Scientist: The target is a gamma-glutamylcyclotransferase family protein from Oceanospirillales: MEQLVFVYGSLRQGAHCHERMAGAHFLGFEQTPPIYAFYSLGLYPAAVEGGNQRLLGEIYRVNPLQLELLDQFERYPDLYQRSRIPSRYGHSWIYTMPRPPADGRLLGHGDWLLEI

The starting antibody Fv, numbered sequentially along each chain, is: VH: DVQLQESGPSLVKPSQTLSLTCSVTGDSVTTISWSWIRKFPGNRLEYMGYVNTNGYTRYNPSLKSRISITRDTSKNQYYLDLNSVTTEDTATYYCANIDFEYWGQGTLVTVSA VL: DIVLTQSPATLSVTPGNSVSLSCRASQSIEDFLHWYQQKSHESPRLLIKYASILESGIPSRFRGRGRGTRFRLSINSVETEDFGMYFCQQDDEMPFTFGGGTKLEIK

Folding the sequences together gives this model.
């Protein structure tokens, strides 16, 4: 069964890990509900629930194998967890950290491409 | 399919705590954020707050000193506690997911001496 | 808080005629505006999401439009099952808020 994934960081078009989305069907651009805090860890960002920030990103349709590979890339469930958000395209997975990262820099915006 | 069901007392006395349960089936209280909404007499809807996937909560500032939303992941339930109620808290209370696609049937709670 | 003002408060219509309901936001909310129907003794039902996207299972006679601060819900050829309350709701920022509603009633 195919599912939706929202990517907001290094997997976005224009970010350095985007090739890992090869083969997934791009549906369009989207923003999350305004419920996140957004951190930079330098090479990649982390979203944490509990703030007021919308995140900008992209929605992809993925098959079960592609979702498993994304889980491995995100080191789910050890580093990132995943939850669902509403979108124009349906409910979508988003990868978030369970707690604010100790060495993260809080961003005043939700668009990772502005940091790279 | 996702189903939500509110439960709790229909009558609460002023100054007491209003306590409600939302039972969720067809989805997990840990995979999406879940909300409480109330509808007053006269058809005014008020968003009360949500509990997110990590158990953190966000409340409408109008209620922040009186409201508590909690969850029990083993029972797949989440709860509303509203302290120090007055007759102005008489309303139909709904549980819903964060984008309000799924709603419970609602439960009328009357606050009366 | 973002205030959503709906007008008119009540709209009387003969079945078969078309209507348009208004929702105005106190600040720009882009297209983060959603429409709900609530009939007597029922829970709200999502009709339109993101100002213009028809929810699955909703009849095509419903149409939403708008962006920024001005939004409209149109119902072409109102049917008897359409009578009830209509609410707009924003999720651009917390707290989420609802409009005061428009009652659609038979003329």
């Amino acid at each position: 069964m195919e599912q939706l994934v929202f990517v907001y960081g290094s997997l976005r078009q224009g970010a350095h890990c985007h090739e890992r989305m090869a083969g997934a069907h791009f549906l369009g651009f989207e923003q999350t509900p305004p419920i996140y805090a957004f951190y930079s860890l330098g090479l990649y960002p982390a979203a944490v629930e509990g703030g007021n920030q919308r995140l900008l990103g992209e929605i992809y349709r993925v098959n079960p194998l592609q979702l498993e590979l994304l889980d491995q890339f995100e080191r789910y469930p050890d580093l990132y967890q995943r939850s669902r958000i509403p979108s124009r395209y349906g409910h979508s997975w988003i990868y978030t950290m369970p707690r604010p990262p100790a060495d993260g820099r809080l961003l005043g915006h939700g668009d990772w491409l502005l940091e790279i | 399919d996702v189903q939500l069901q509110e439960s709790g007392p229909s009558l609460v006395k002023p100054s007491q705590t209003l306590s409600l349960t939302c039972s969720v089936t067809g989805d997990s209280v840990t995979t999406i954020s879940w909300s409480w909404i109330r509808k007053f007499p006269g058809n005014r809807l008020e968003y009360m707050g949500y509990v997110n996937t990590n158990g953190y909560t966000r409340y409408n500032p109008s209620l922040k000193s009186r409201i508590s939303i909690t969850r029990d992941t083993s029972k797949n339930q989440y709860y509303l506690d509203l302290n120090s109620v007055t007759t102005e808290d008489t309303a139909t209370y709904y549980c819903a997911n964060i984008d309000f696609e799924y709603w419970g049937q609602g439960t009328l709670v009357t606050v009366s001496a | 808080d973002i205030v959503l003002t709906q007008s008119p408060a009540t709209l009387s219509v003969t079945p078969g005629n078309s209507v348009s309901l208004s929702c105005r936001a106190s600040q720009s909310i882009e297209d983060f505006l959603h429409w709900y129907q609530q009939k007597s003794h029922e829970s709200p039902r999502l009709l339109i999401k993101y100002a213009s996207i028809l929810e699955s299972g909703i009849p095509s006679r419903f149409r939403g439009r708008g962006r920024g601060t001005r939004f409209r819900l149109s119902i072409n050829s109102v049917e008897t099952e359409d009578f009830g309350m209509y609410f707009c709701q924003q999720d651009d920022e917390m707290p989420f808020t609802f409009g005061g509603g428009t009652k659609l009633e038979i003329k």

Colleague: Every structure and binding effect we discuss is a computational prediction, not a measurement.

Scientist: Would the heavy-chain swaps H:N54L and H:I98V be expected to raise or lower binding relative to the start, our template?

Colleague: Lower it sharply, most likely. In CDR-H2, H:N54 hydrogen-bonds to target Q81, whereas leucine rests against target P98. In CDR-H3, the shorter valine loses touch with target I35. Either change could be responsible.

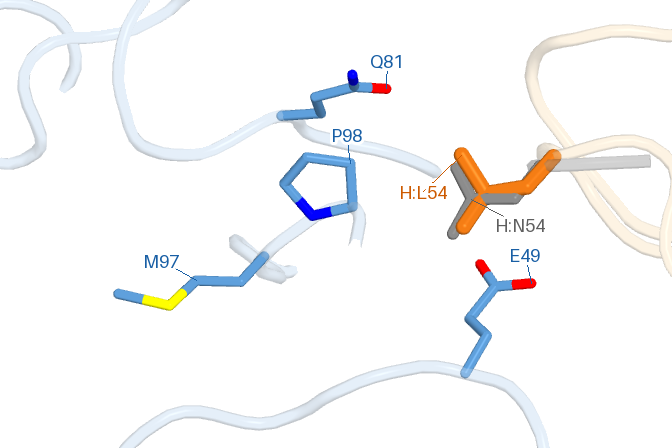
H:N54L beside target E49, Q81, M97 and P98, with the old side chain gray, the new one orange and target residues blue. Throughout, dashed lines are the polar contacts of just the one model drawn; the text counts only contacts that most of the models share.

Scientist: Say we introduce H:T31H and H:D99L. Gain, loss, or no real change?

Colleague: A predicted loss. Histidine keeps the CDR-H1 backbone hydrogen bond with target R84. Leucine touches target P33 and P86 but cannot make the aspartate's hydrogen bond to target H91. H:Y102 bonds there instead, apparently without making up for the pair.

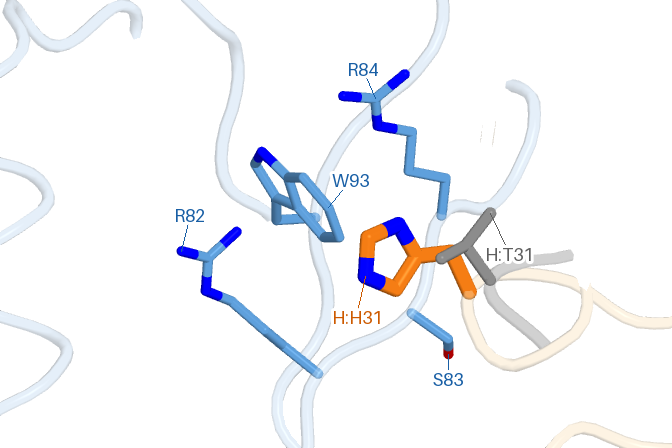
H:T31H beside target R82, S83, R84 and W93.

Scientist: How should the light-chain swap L:K49S rank against the template?

Colleague: Below it in predicted binding. This framework lysine only grazes target S87 and R88, and serine makes no lasting contact. H:I32 also leaves target R84, but these small changes offer no clear explanation.

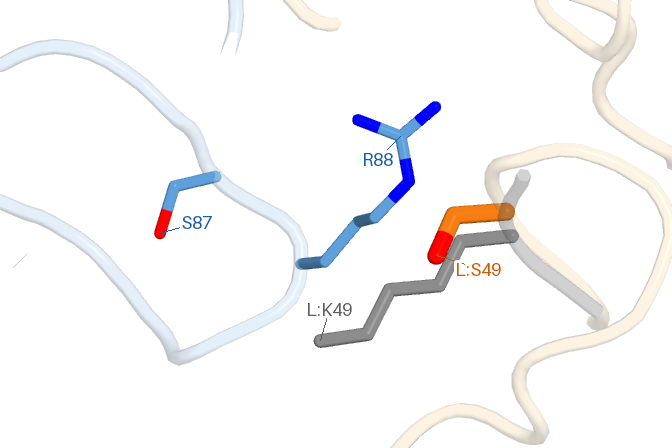
L:K49S near target S87 and R88.

Scientist: Would H:N54P with L:D91H raise or lower binding?

Colleague: Lower it greatly, the prediction says. Proline trades the hydrogen bond to target Q81 for contact with target E49. In CDR-L3, histidine keeps the backbone hydrogen bond to target R54 and touches target P33, but the salt bridge to R54 goes. The two effects cannot be separated.

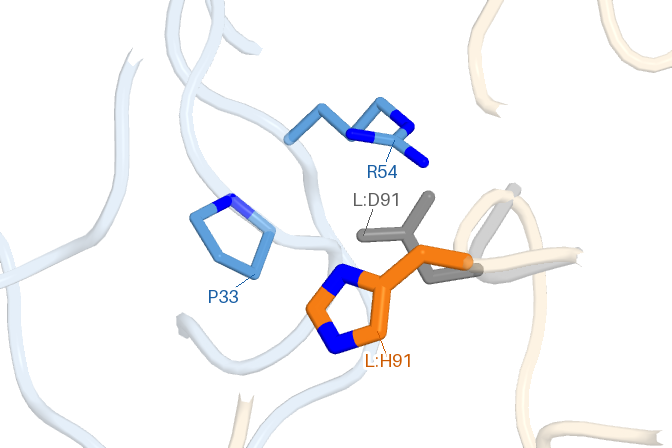
L:D91H with target P33 and R54.

Scientist: Suppose we make H:S33R and H:I98L. Gain, loss, or neither?

Colleague: A predicted gain, and both swaps enter the template. In CDR-H1, serine hardly reaches target I35 and E49. Arginine lies against both, forms a salt bridge with E49, and hydrogen-bonds to target Y36, S83 and the R84 backbone. Leucine shifts the H:98 contact from target I35 to P33, while H:Y50 replaces H:T53 in bonding to target E49. Arginine's reach and multiple donors plausibly suit this polar patch, though this trial does not isolate it.

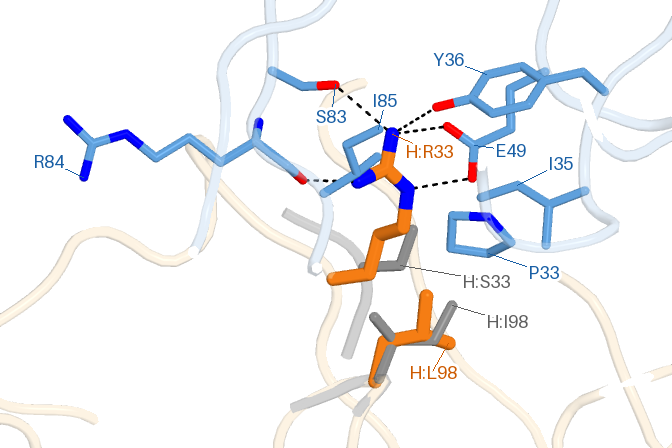
H:S33R and H:I98L among target P33, I35, Y36, E49, S83, R84 and I85.

Scientist: Where does L:Y50E rank against this template?

Colleague: Far below, as modelled. The CDR-L2 tyrosine lies against target S87 and R88. Glutamate gains a salt bridge with R88 but sits near the equally negative target E30. Lost ring packing, perhaps compounded by repulsion, seems to outweigh the new bridge.

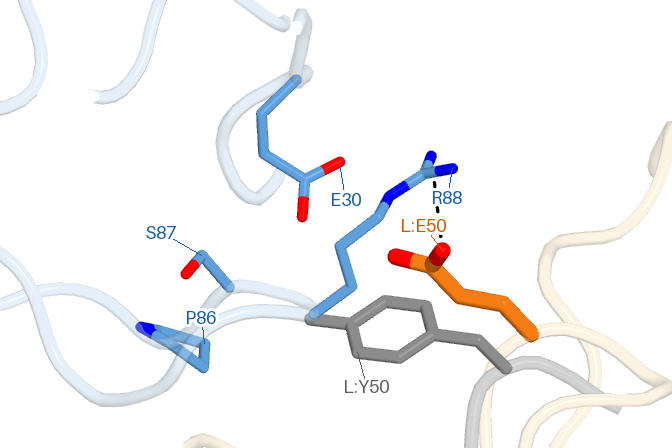
L:Y50E beside target E30, P86, S87 and R88.

Scientist: Should we expect L:D91R to raise or lower binding?

Colleague: Lower it, by prediction. The backbone hydrogen bond to target R54 survives, but the salt bridge does not. Heavy-chain contacts with target E49 and Q81 also shift, so the cause need not be charge.

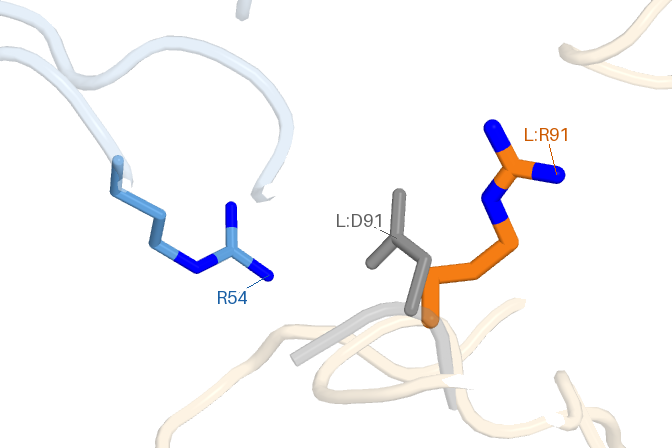
L:D91R beside target R54.

Scientist: Say we combine L:D31Q and L:Y50N. Gain, loss, or no change?

Colleague: A large predicted loss. In CDR-L1, neutral glutamine gives up the salt bridge to target R88 and merely brushes target Q31. Asparagine loses the tyrosine's hold on target S87 and R88. Taking two partners from that arginine probably explains the drop.

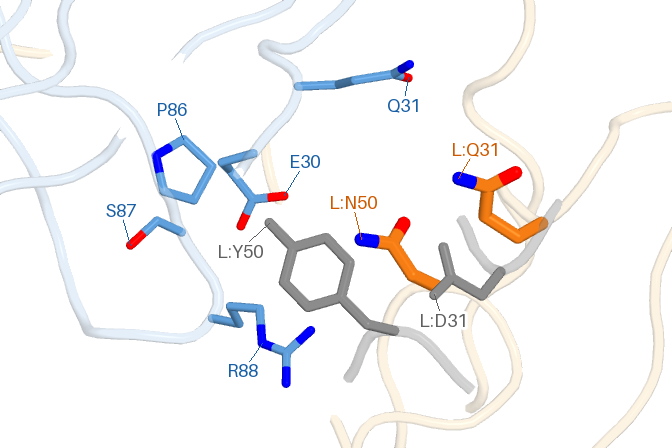
L:D31Q and L:Y50N near target E30, Q31, P86, S87 and R88.

Scientist: How should H:T53P rank?

Colleague: About level in predicted binding, so the template stays. Both residues touch target S83 from CDR-H2. Threonine no longer bonds to target E49 in this template, which may make its hydroxyl dispensable.

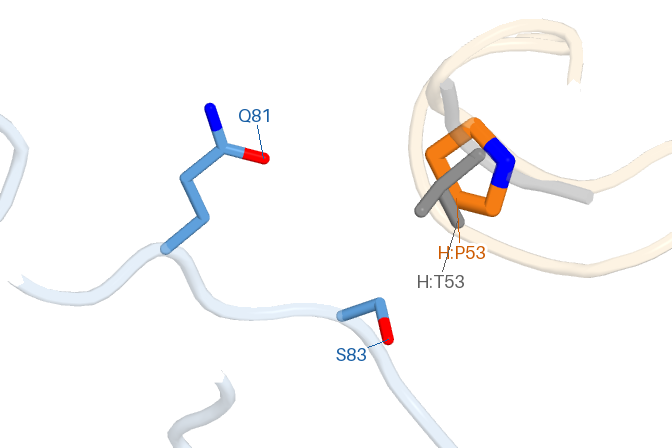
H:T53P with target Q81 and S83.

Scientist: Would L:E30P with L:D91T raise or lower binding?

Colleague: It is expected to fall steeply. Proline removes a CDR-L1 hydrogen bond to target Q31 and may constrain the loop. Threonine retains only the backbone hydrogen bond to target R54. Neither swap can be blamed alone.

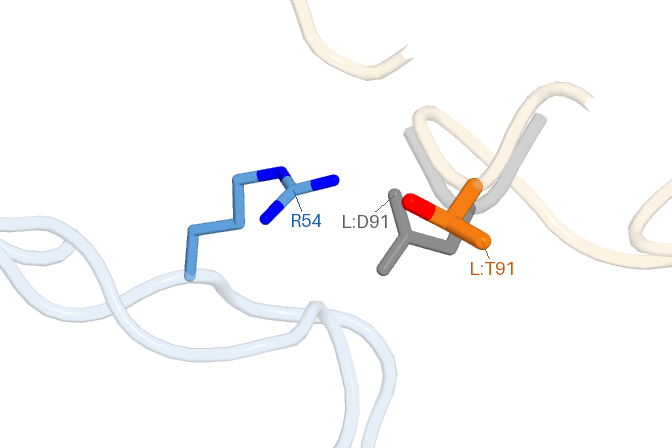
L:D91T beside target R54.

Scientist: Suppose we put in H:D99K. Gain, loss, or neither?

Colleague: A large computed loss. Lysine still touches target P86 but drops the hydrogen bond to target H91, which H:E101 picks up. H:N54 also loses target Q81. Together with the earlier leucine pair, this suggests that a short acidic side chain fits here best.

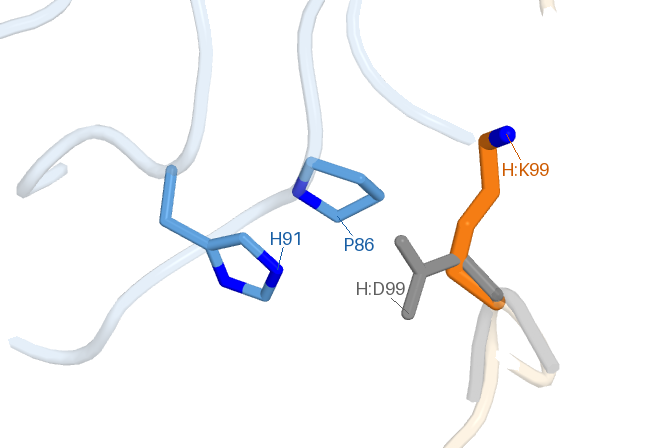
H:D99K with target P86 and H91.

Scientist: Where does H:T31H with H:R33S rank?

Colleague: Below the template, by prediction. Histidine makes a backbone hydrogen bond with target R84, while serine reduces the arginine's whole network to a hydrogen bond with target E49. That supports a role for arginine, although H:T31H appears in an earlier losing pair and may carry its own cost.

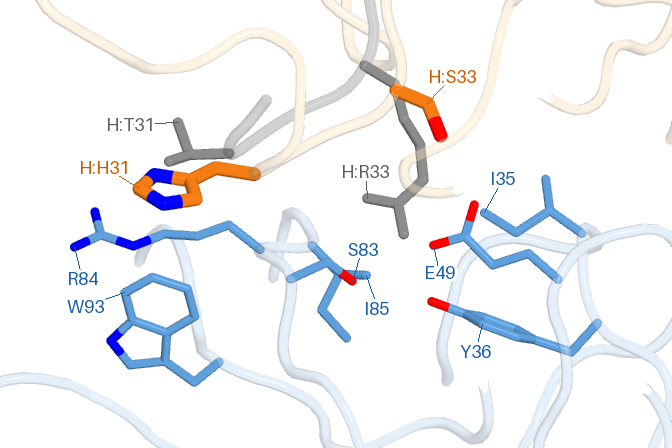
H:T31H and H:R33S among target I35, Y36, E49, S83, R84, I85 and W93.

Scientist: Would L:E30Y raise or lower binding?

Colleague: Lower it, according to the prediction. Glutamate accepts a hydrogen bond from target Q31, while tyrosine finds no stable partner. Proline loses the same bond, so it probably contributes.

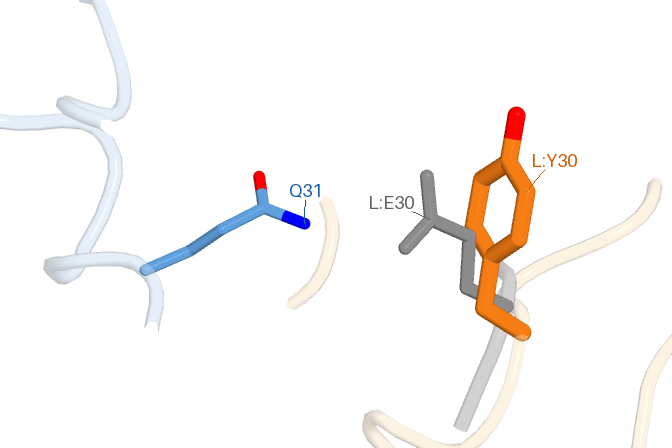
L:E30Y beside target Q31.

Scientist: Say we introduce L:D91F. Gain, loss, or no real change?

Colleague: A modelled loss. Phenylalanine preserves the backbone hydrogen bond to target R54 without the salt bridge, and its bulky ring gains no packing against the target.

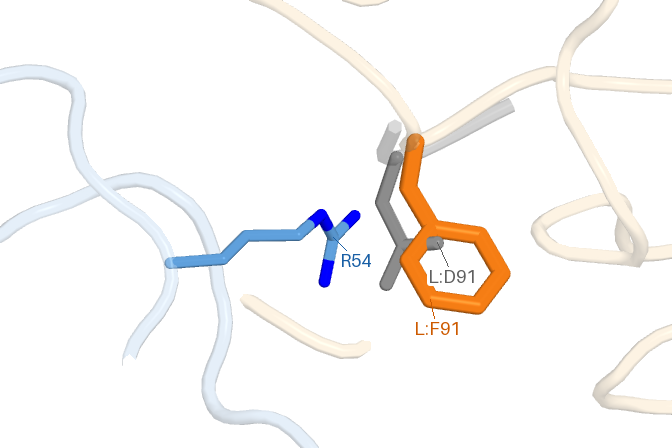
L:D91F beside target R54.

Scientist: How should L:D31S with L:Y50T rank?

Colleague: Far below the template in predicted binding. Neither small side chain stays in contact, so the salt bridge to target R88 and the packing along target S87 and R88 both vanish. Hydroxyl groups apparently cannot stand in for the acid and ring together.

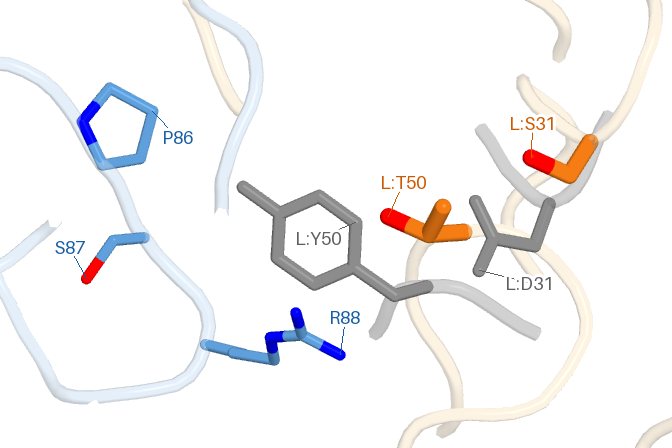
L:D31S and L:Y50T near target P86, S87 and R88.

Scientist: Would L:D91K raise or lower binding?

Colleague: Neither; predicted binding is about unchanged, and the template stays. Lysine keeps the backbone hydrogen bond to target R54 and loses the salt bridge, just as arginine and phenylalanine do. That bridge therefore seems not to be essential, and the contacts do not explain why lysine fares better.

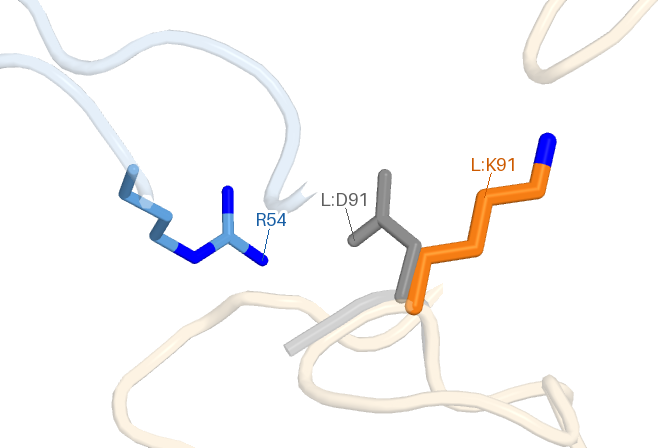
L:D91K beside target R54.

Scientist: Suppose we make H:R58N. Gain, loss, or neither?

Colleague: A predicted gain, which joins the template. In CDR-H2, asparagine keeps the hydrogen bond to target N52 but gives up the one to the target G51 backbone. L:M94 now touches target N52 and H:L98 reaches target I35, while H:N54 releases target Q81. The shorter, neutral side chain may let neighbouring loops settle closer.

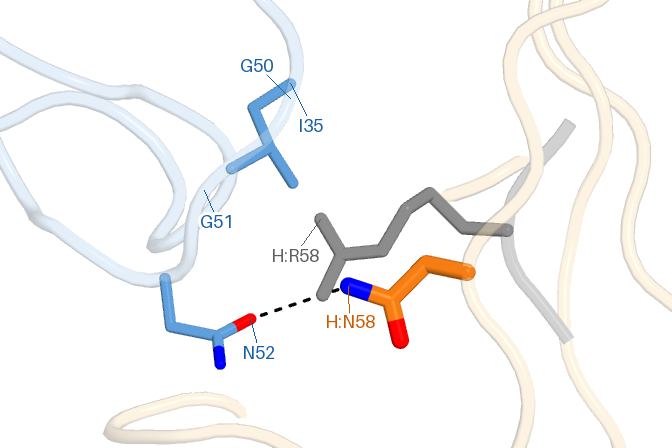
H:R58N with target I35, G50, G51 and N52.

Scientist: Which design is best overall?

Colleague: The one carrying H:S33R, H:I98L and H:R58N, predicted to bind far better than the start, with a confidently modelled interface: VH: DVQLQESGPSLVKPSQTLSLTCSVTGDSVTTIRWSWIRKFPGNRLEYMGYVNTNGYTNYNPSLKSRISITRDTSKNQYYLDLNSVTTEDTATYYCANLDFEYWGQGTLVTVSA VL: DIVLTQSPATLSVTPGNSVSLSCRASQSIEDFLHWYQQKSHESPRLLIKYASILESGIPSRFRGRGRGTRFRLSINSVETEDFGMYFCQQDDEMPFTFGGGTKLEIK

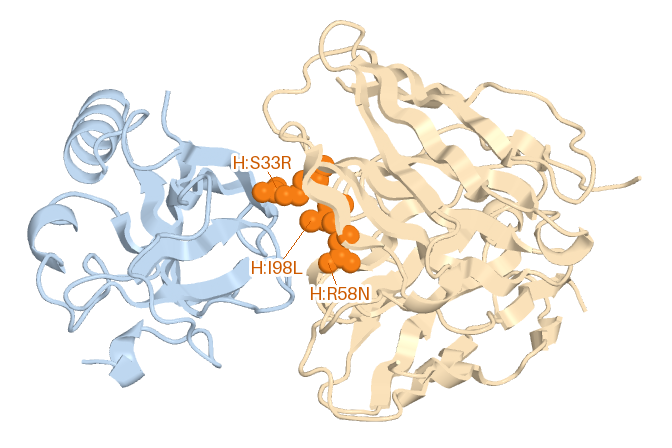
The final complex, with the target pale blue, the binder pale orange and side chains that differ from the start as orange spheres.

Scientist: What does this target want from a binder?

Colleague: On the heavy chain, the predictions favor arginine at H:33, reaching target E49, S83 and the R84 backbone, together with leucine at H:98 against target P33 and I35. They prefer asparagine to arginine at H:58, beside target N52, and retain aspartate at H:99, against target P86, although its bond to target H91 is absent from the final model.

On the light chain, they favor an acid at L:31 and tyrosine at L:50 around target R88, and glutamate at L:30 for target Q31. L:D91 and L:D92 hold target R54, with only lysine matching aspartate among the swaps tried at L:91.

They argue against lysine at H:99, serine at L:49, tyrosine at L:30, glutamate at L:50, and stripping target R88 of its partners.